Target: a surface-adhesin E family protein from the Burkholderia cepacia complex.

Target sequence: MSLLSMACLAEGQELFQLSNSGQQQRYLDVDSVKRLEDEQVDFAIRQISSRGYRPATASERVAISATEYVVDCRRNRWKSVKIRYITDEGKDVGHADVPAPDRTWNDIAPGGELETVRNKLCATG

Starting nanobody (VHH), numbered sequentially along the chain: QVQLQESGGGLVEAGGSLRLSCLGSGLTSSILAMGWFRQAPGKEREFVASIWRSGSVTNYADSVKGRFTISRDNAKNTVYLQMSSLKPEDTAVYYCAGTLRDGYQVWGQGTQVTVSS

Predicted structure:
Amino acid sequence: MSLLSMACLAEGQELFQLSNSGQQQRYLDVDSVKRLEDEQVDFAIRQISSRGYRPATASERVAISATEYVVDCRRNRWKSVKIRYITDEGKDVGHADVPAPDRTWNDIAPGGELETVRNKLCATG
Amino acid sequence: QVQLQESGGGLVEAGGSLRLSCLGSGLTSSILAMGWFRQAPGKEREFVASIWRSGSVTNYADSVKGRFTISRDNAKNTVYLQMSSLKPEDTAVYYCAGTLRDGYQVWGQGTQVTVSS
């Protein structure tokens, strides 16, 4: 039983599993979904990994990242906008805002996680 | 599928300079940011420097500011770490890391840097 898994569930977040490779699990954070204008949807995917990232100034392990995306349901494309780093106790220990020049649109690839998310979040057409 | 390969490590005298290279291969258009981490024996891997794909923002650990410079050559899919004024405490295995547009992290195999006093 992992304290990381228990901390994630204790936050009361509704999560939809996207993938599980044994050491790495990825979830759509259903409670993060925000509908925007122009048929766009903002949401986060949480990645839980036993191989953590440790910030240079802290002793805390970062075992969770939450990447914020925007999907354009009309044009079938996506971009990432922010990555947050979270300890196994749920503490937010930093983030990286994707700079404007790097917030470029990408086509949604068939068979990928973002196709699954698009189908779930853009389903009424 | 992104692979990272470091090169340029070696032995250098204190006060000297060394340039590390990190070559990205495979689906490199998926790379959002690249950076360098290092791990000294018996210590945890620590952040050194990072650079976004656009080159617009660079970040450095306090311990290397003013001595190390990160840069990238997009045509070669290569990120460089220019290290100057090297100290024995810079001795470590240096790892290249990439953050993909989907938030996934990829790592190289590491290159040894040894700074003799």

All structures and binding changes here are computational predictions, not measurements.

## Design 1: S54H/V57I/Y104H

The binder's S54 and V57 in CDR2 become larger, and Y104 in CDR3 becomes histidine. Their original partners are unknown, because the starting nanobody cannot be reliably placed on the target. Predicted binding is reduced. The variant's placement is also uncertain, so the starting sequence remains the current lead.

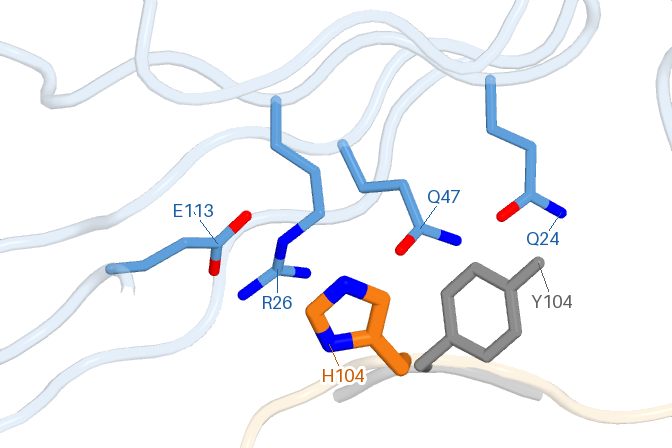
Y104H near target Q24, R26, Q47 and E113, with the old side chain gray, the new one orange and target residues blue. Dashes in these pictures mark polar contacts in a single prediction; the text follows the consensus of the predictions, so the two can differ.

## Design 2: W52M/R101Y/Y104N

These swaps remove aromatic rings at binder positions 52 and 104 and put one in place of a CDR3 arginine. Predicted affinity decreases. With no dependable binding geometry, the loss cannot be traced to a contact.

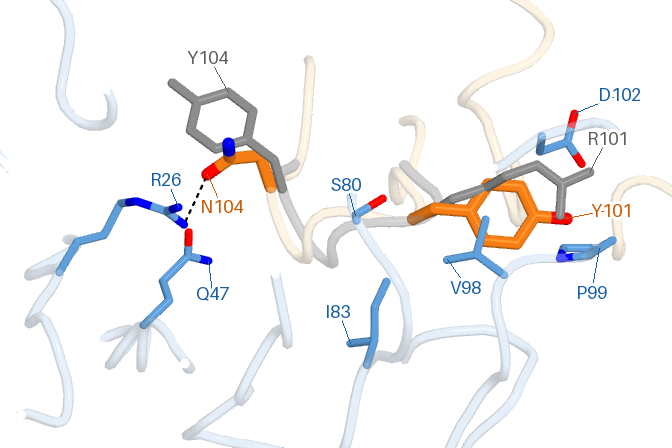
R101Y/Y104N, with the old binder overlaid on the new pose, near target R26, Q47, S80 and D102.

## Design 3: T99N/D102K/G103A

Within CDR3, threonine becomes an amide, a negative charge turns positive and a flexible glycine gains a methyl group. The design is expected to be a weaker binder. Its interface is unresolved, and the effects of charge and flexibility cannot be separated.

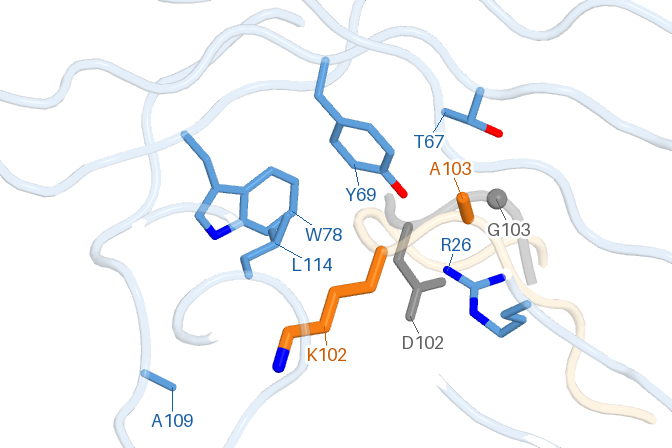
Binder D102K/G103A near target R26, T67, Y69 and W78.

## Design 4: L32E/R53K/R101N

A CDR1 leucine becomes acidic, while arginines in CDR2 and CDR3 become lysine and asparagine, lowering the binder's net charge. The combination is predicted to impair binding. No reliable structure emerges to explain why.

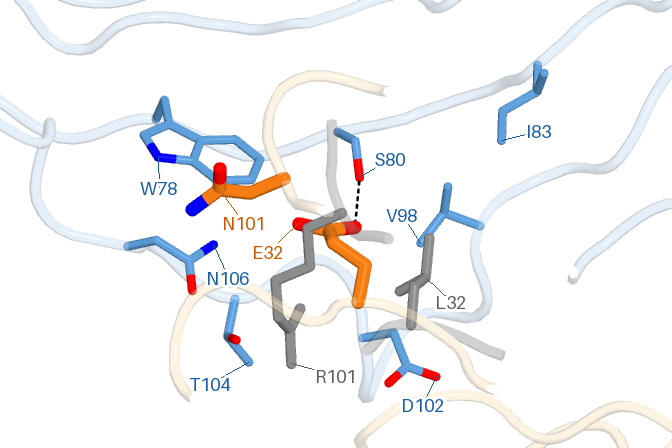
L32E/R101N near target W78, S80, V98 and D102.

## Design 5: Y104I

The binder's Y104 trades its ring and hydroxyl for a branched aliphatic side chain. Predicted binding is essentially unchanged. Placement stays uncertain, and the swap is not kept.

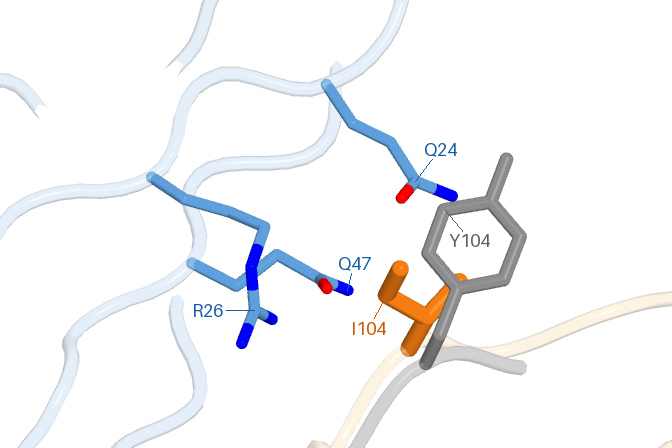
Y104I near target Q24, R26 and Q47.

## Design 6: L32N

Hydrophobic L32 in CDR1 becomes a polar residue of similar size. This is expected to reduce affinity. The position may prefer a nonpolar side chain, though there are no trustworthy contacts to support that reading.

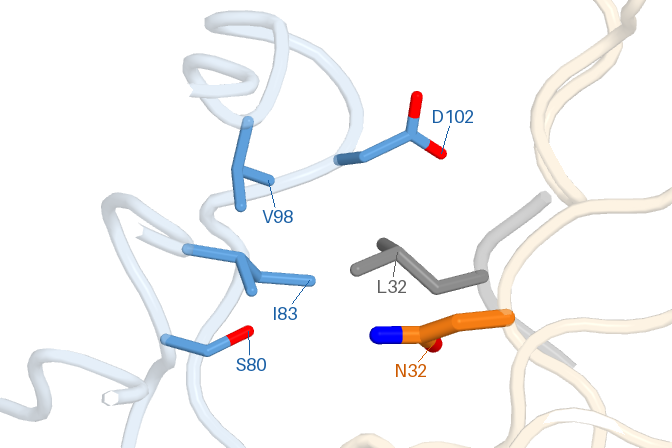
L32N near target S80, I83, V98 and D102.

## Design 7: R53A

The long, positive R53 in CDR2, whose partners are unknown, is cut back to alanine. Predicted affinity increases, and this design becomes the current lead. The nanobody now adopts a credible pose, with A53 just grazing target D102. Removing bulk may help the loop settle in this sequence, but such a faint contact does not explain the gain.

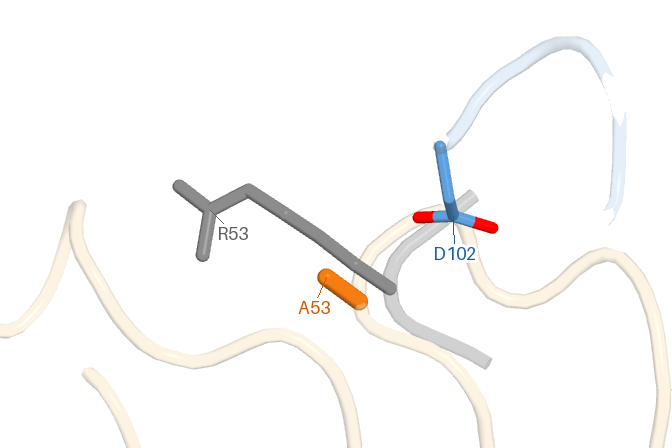
R53A near target D102.

## Design 8: W52K

In the current lead, W52 of CDR2 lies against target A96, D97, V98 and P99. Swapping it for lysine is predicted to impair binding severely, and the defined pose is lost. A broad indole ring probably covers this mostly nonpolar stretch in a way that a thin, charged chain cannot, even with an aspartate nearby.

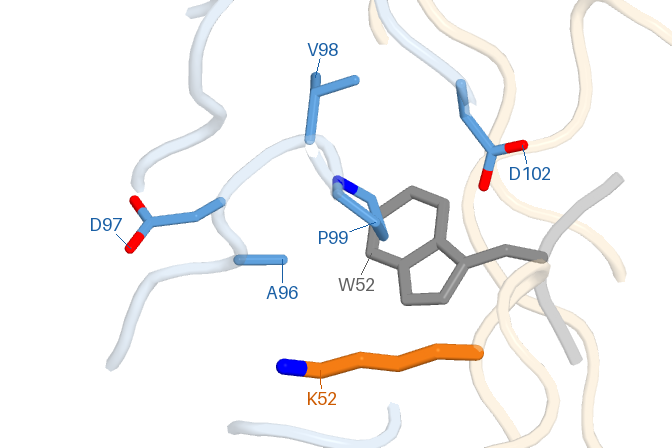
W52K near target A96, D97, V98 and P99.

## Design 9: L32I/S56T/G103A

Each CDR takes a conservative swap. Binder L32 rests on target V98, S56 brushes target P99, and the G103 backbone hydrogen-bonds to target Y69. The design is expected to be a much weaker binder and can no longer be placed reliably. Branching near the backbone or the loss of glycine's flexibility could disturb a close fit, but no swap is isolated.

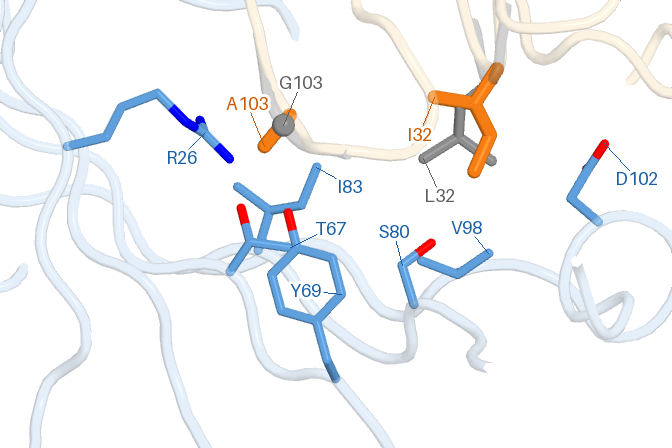
L32I/G103A near target Y69, I83 and V98.

## Design 10: L32H/A53H/G103M

Histidines replace binder L32 and A53, which meet target V98 and D102 respectively, and methionine replaces G103 beside target Y69. Predicted affinity decreases sharply, leaving no clear binding mode. Crowding at the two small residues is plausible, as is poorer nonpolar contact at position 32.

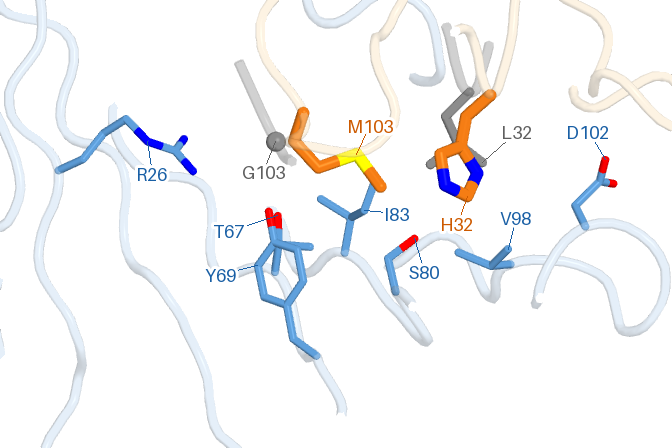
L32H/G103M near target T67, Y69, V98 and D102.

## Design 11: Y104R

Binder Y104 hydrogen-bonds to target S19, R26 and E113 and leans against the latter two. With arginine in its place, predicted binding is about the same. R104 forms a salt bridge with target E113 but also lies against the positive target R26, so attraction and repulsion may roughly cancel. The current lead keeps tyrosine.

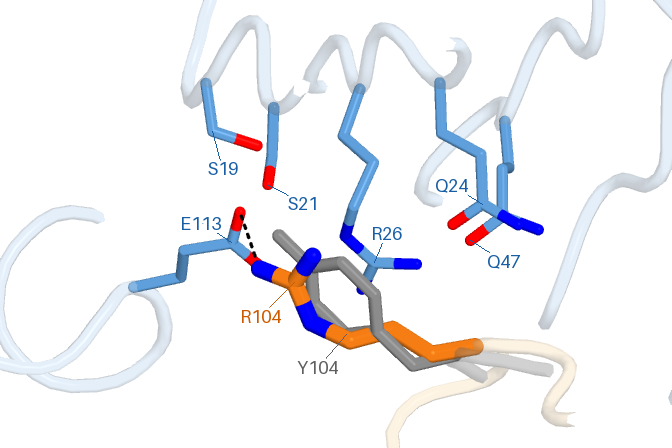
Y104R near target S19, R26 and E113.

## Design 12: S54Q/N59M/Y104G

Binder S54 makes backbone and side-chain hydrogen bonds to target D102, N59 sits against target A56, and Y104 engages target S19, R26 and E113. Replacing all three is expected to reduce affinity greatly. The pose becomes uncertain, perhaps because CDR2 and CDR3 lose polar anchors together.

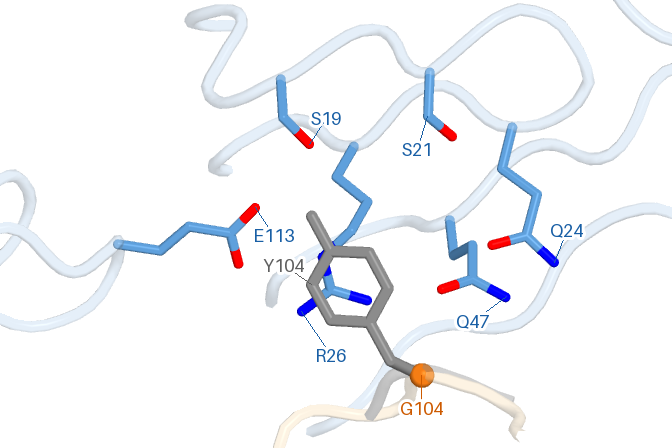
Y104G near target S19, R26 and E113.

## Design 13: Y104D

A short acid replaces the binder tyrosine that reaches target S19, R26 and E113. Predicted binding is reduced. D104 only skims target Q24, probably being too short to keep the old contacts and poorly matched to the negative E113. The framework also shifts: F37 gains contact with target R54 and A56, R45 makes a backbone hydrogen bond to target R54, and F47 leaves target A56.

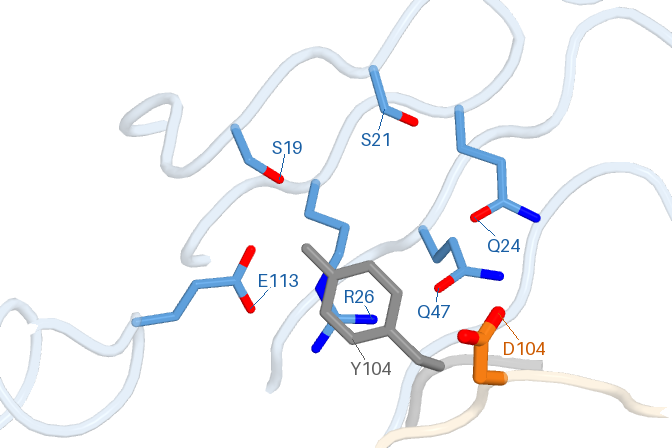
Y104D near target S19, Q24, R26 and E113.

## Design 14: A33L/Y104R/Q105E

Binder A33 in CDR1 has no consistent target partner, while Y104 bonds to target S19, R26 and E113. Its CDR3 neighbor Q105 hydrogen-bonds to target Y53 and, through its backbone, to target Q24. The swaps are predicted to improve binding greatly, and all three join R53A in the current lead.

E105 hydrogen-bonds to target S49 and Y53 and nestles against that tyrosine. R104 again pairs with target E113 beside R26, and L33 still lacks a steady partner. Elsewhere, binder F37 gains contact with target P55, S54 meets target P101, and the G103 backbone bonds to target Q47. Since Y104R alone is neutral, the gain probably involves the glutamate's contacts, an indirect effect of L33 on loop shape, or cooperation among the swaps.

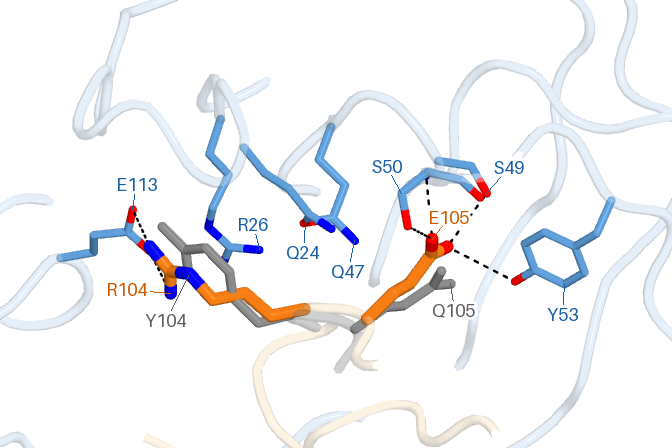
Y104R/Q105E near target R26, S49, Y53 and E113.

## Design 15: E105D

Binder E105, which engages target S49 and Y53, keeps its charge but loses a methylene. Predicted affinity decreases. D105 retains a hydrogen bond to target Y53 and makes a backbone bond to target Q24, but gives up the S49 bond and the close fit against Y53. Reach therefore seems to matter beyond charge alone.

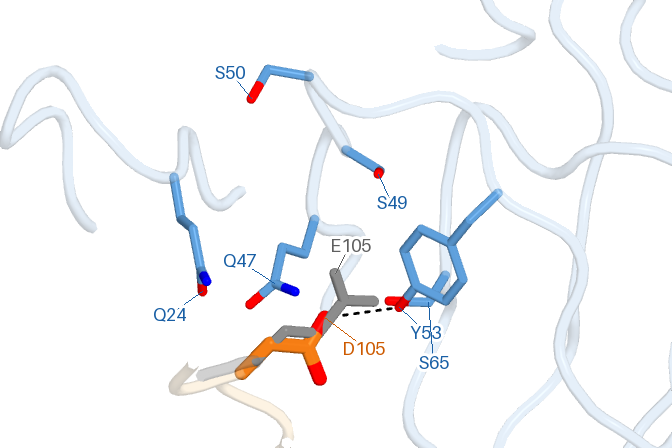
E105D near target Q24, S49 and Y53.

## Design 16: L32K/V57F/R101Y

Binder L32 contacts target V98 and D102, and V57 rests on target P99. R101 lies along target W78 and hydrogen-bonds to target S80, T104 and the D102 backbone. The design is expected to be a far weaker binder, and it has no settled pose. Tyrosine may fail to reproduce the arginine's network, although charge at 32 or bulk at 57 could also be responsible.

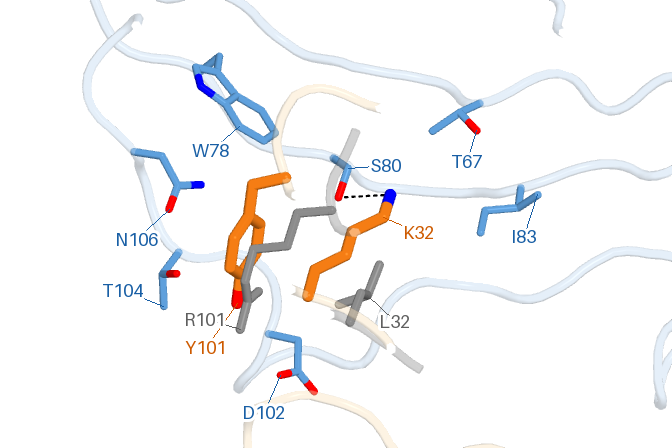
L32K/R101Y near target W78, S80, D102 and T104.

## Design 17: A53R

Binder A53, in glancing contact with target D102, reverts to arginine. Predicted binding is effectively unchanged, so alanine stays. Arginine makes the same marginal contact, with no salt bridge. Alanine's earlier advantage thus appears to depend on the surrounding sequence.

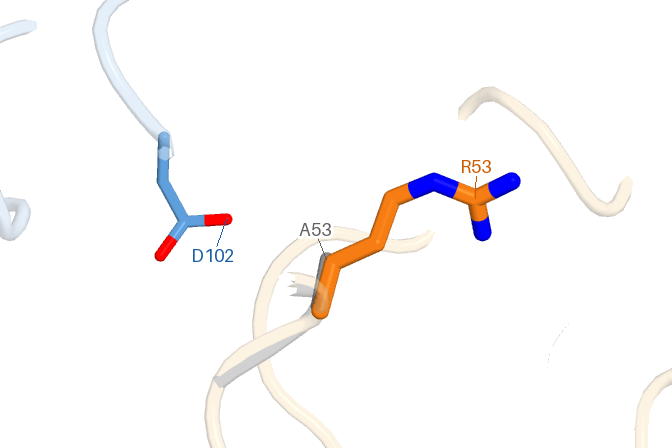
A53R near target D102.

## Design 18: L33E/A53R/E105L

Binder L33, without a steady target partner, becomes acidic, and A53 beside target D102 becomes arginine. E105, bonded to target S49 and Y53, becomes leucine. Predicted binding is greatly reduced.

L105 still lies against target Y53 and makes a backbone bond to target Q24, but its side chain cannot hydrogen-bond. Binder F37, W52 and W107 lose contact with target P55, D97 and R51, respectively. Because A53R alone is neutral, L33E, E105L or both are the likely cause.

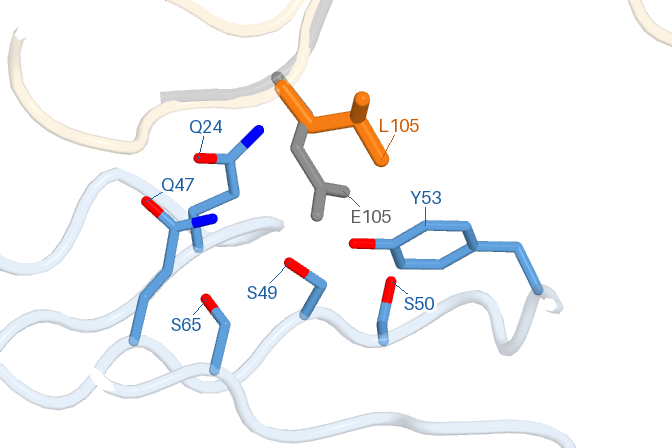
E105L near target Q24, S49 and Y53.

## What the predictions favor

The best design overall is design 14, carrying A33L/R53A/Y104R/Q105E. It is expected to be a much stronger binder than the starting nanobody, with moderate confidence in its modelled interface.

Final sequence: QVQLQESGGGLVEAGGSLRLSCLGSGLTSSILLMGWFRQAPGKEREFVASIWASGSVTNYADSVKGRFTISRDNAKNTVYLQMSSLKPEDTAVYYCAGTLRDGREVWGQGTQVTVSS

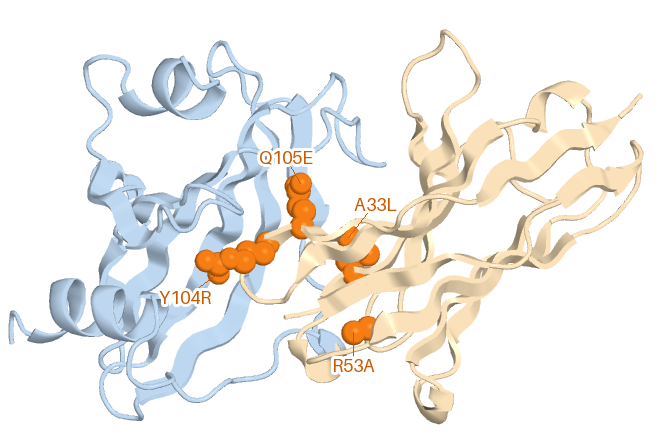
The whole final complex, with the target pale blue, the binder pale orange and the A33L/R53A/Y104R/Q105E side chains as orange spheres.

The predictions favor nonpolar cover for the target's A96 to P99 stretch: a large aromatic at binder position 52, flanked by L32 and V57. Nearby, the small, polar S54 bonds to target D102. The framework contributes too, with F37, F47 and W107 covering target R51, Y53, P55 and A56, and binder E44 forming a salt bridge with target R61, though no swap tests these framework positions.

In CDR3, they favor glutamate at 105, long and polar enough to engage both target S49 and Y53. Position 104 accepts tyrosine or arginine, each able to reach target R26 and E113. Binder R101, D102 and G103 supply further hydrogen bonds and, like L33, are worth keeping, although all are tested only in combined swaps. Position 53 accepts alanine or arginine in the final sequence.

The clearest swaps to avoid are lysine at 52, aspartate at 104 or 105, and asparagine at 32, each of which lowers predicted affinity on its own. Replacing binder R101 or enlarging G103 also deserves caution, since every design that does so is predicted to bind more weakly.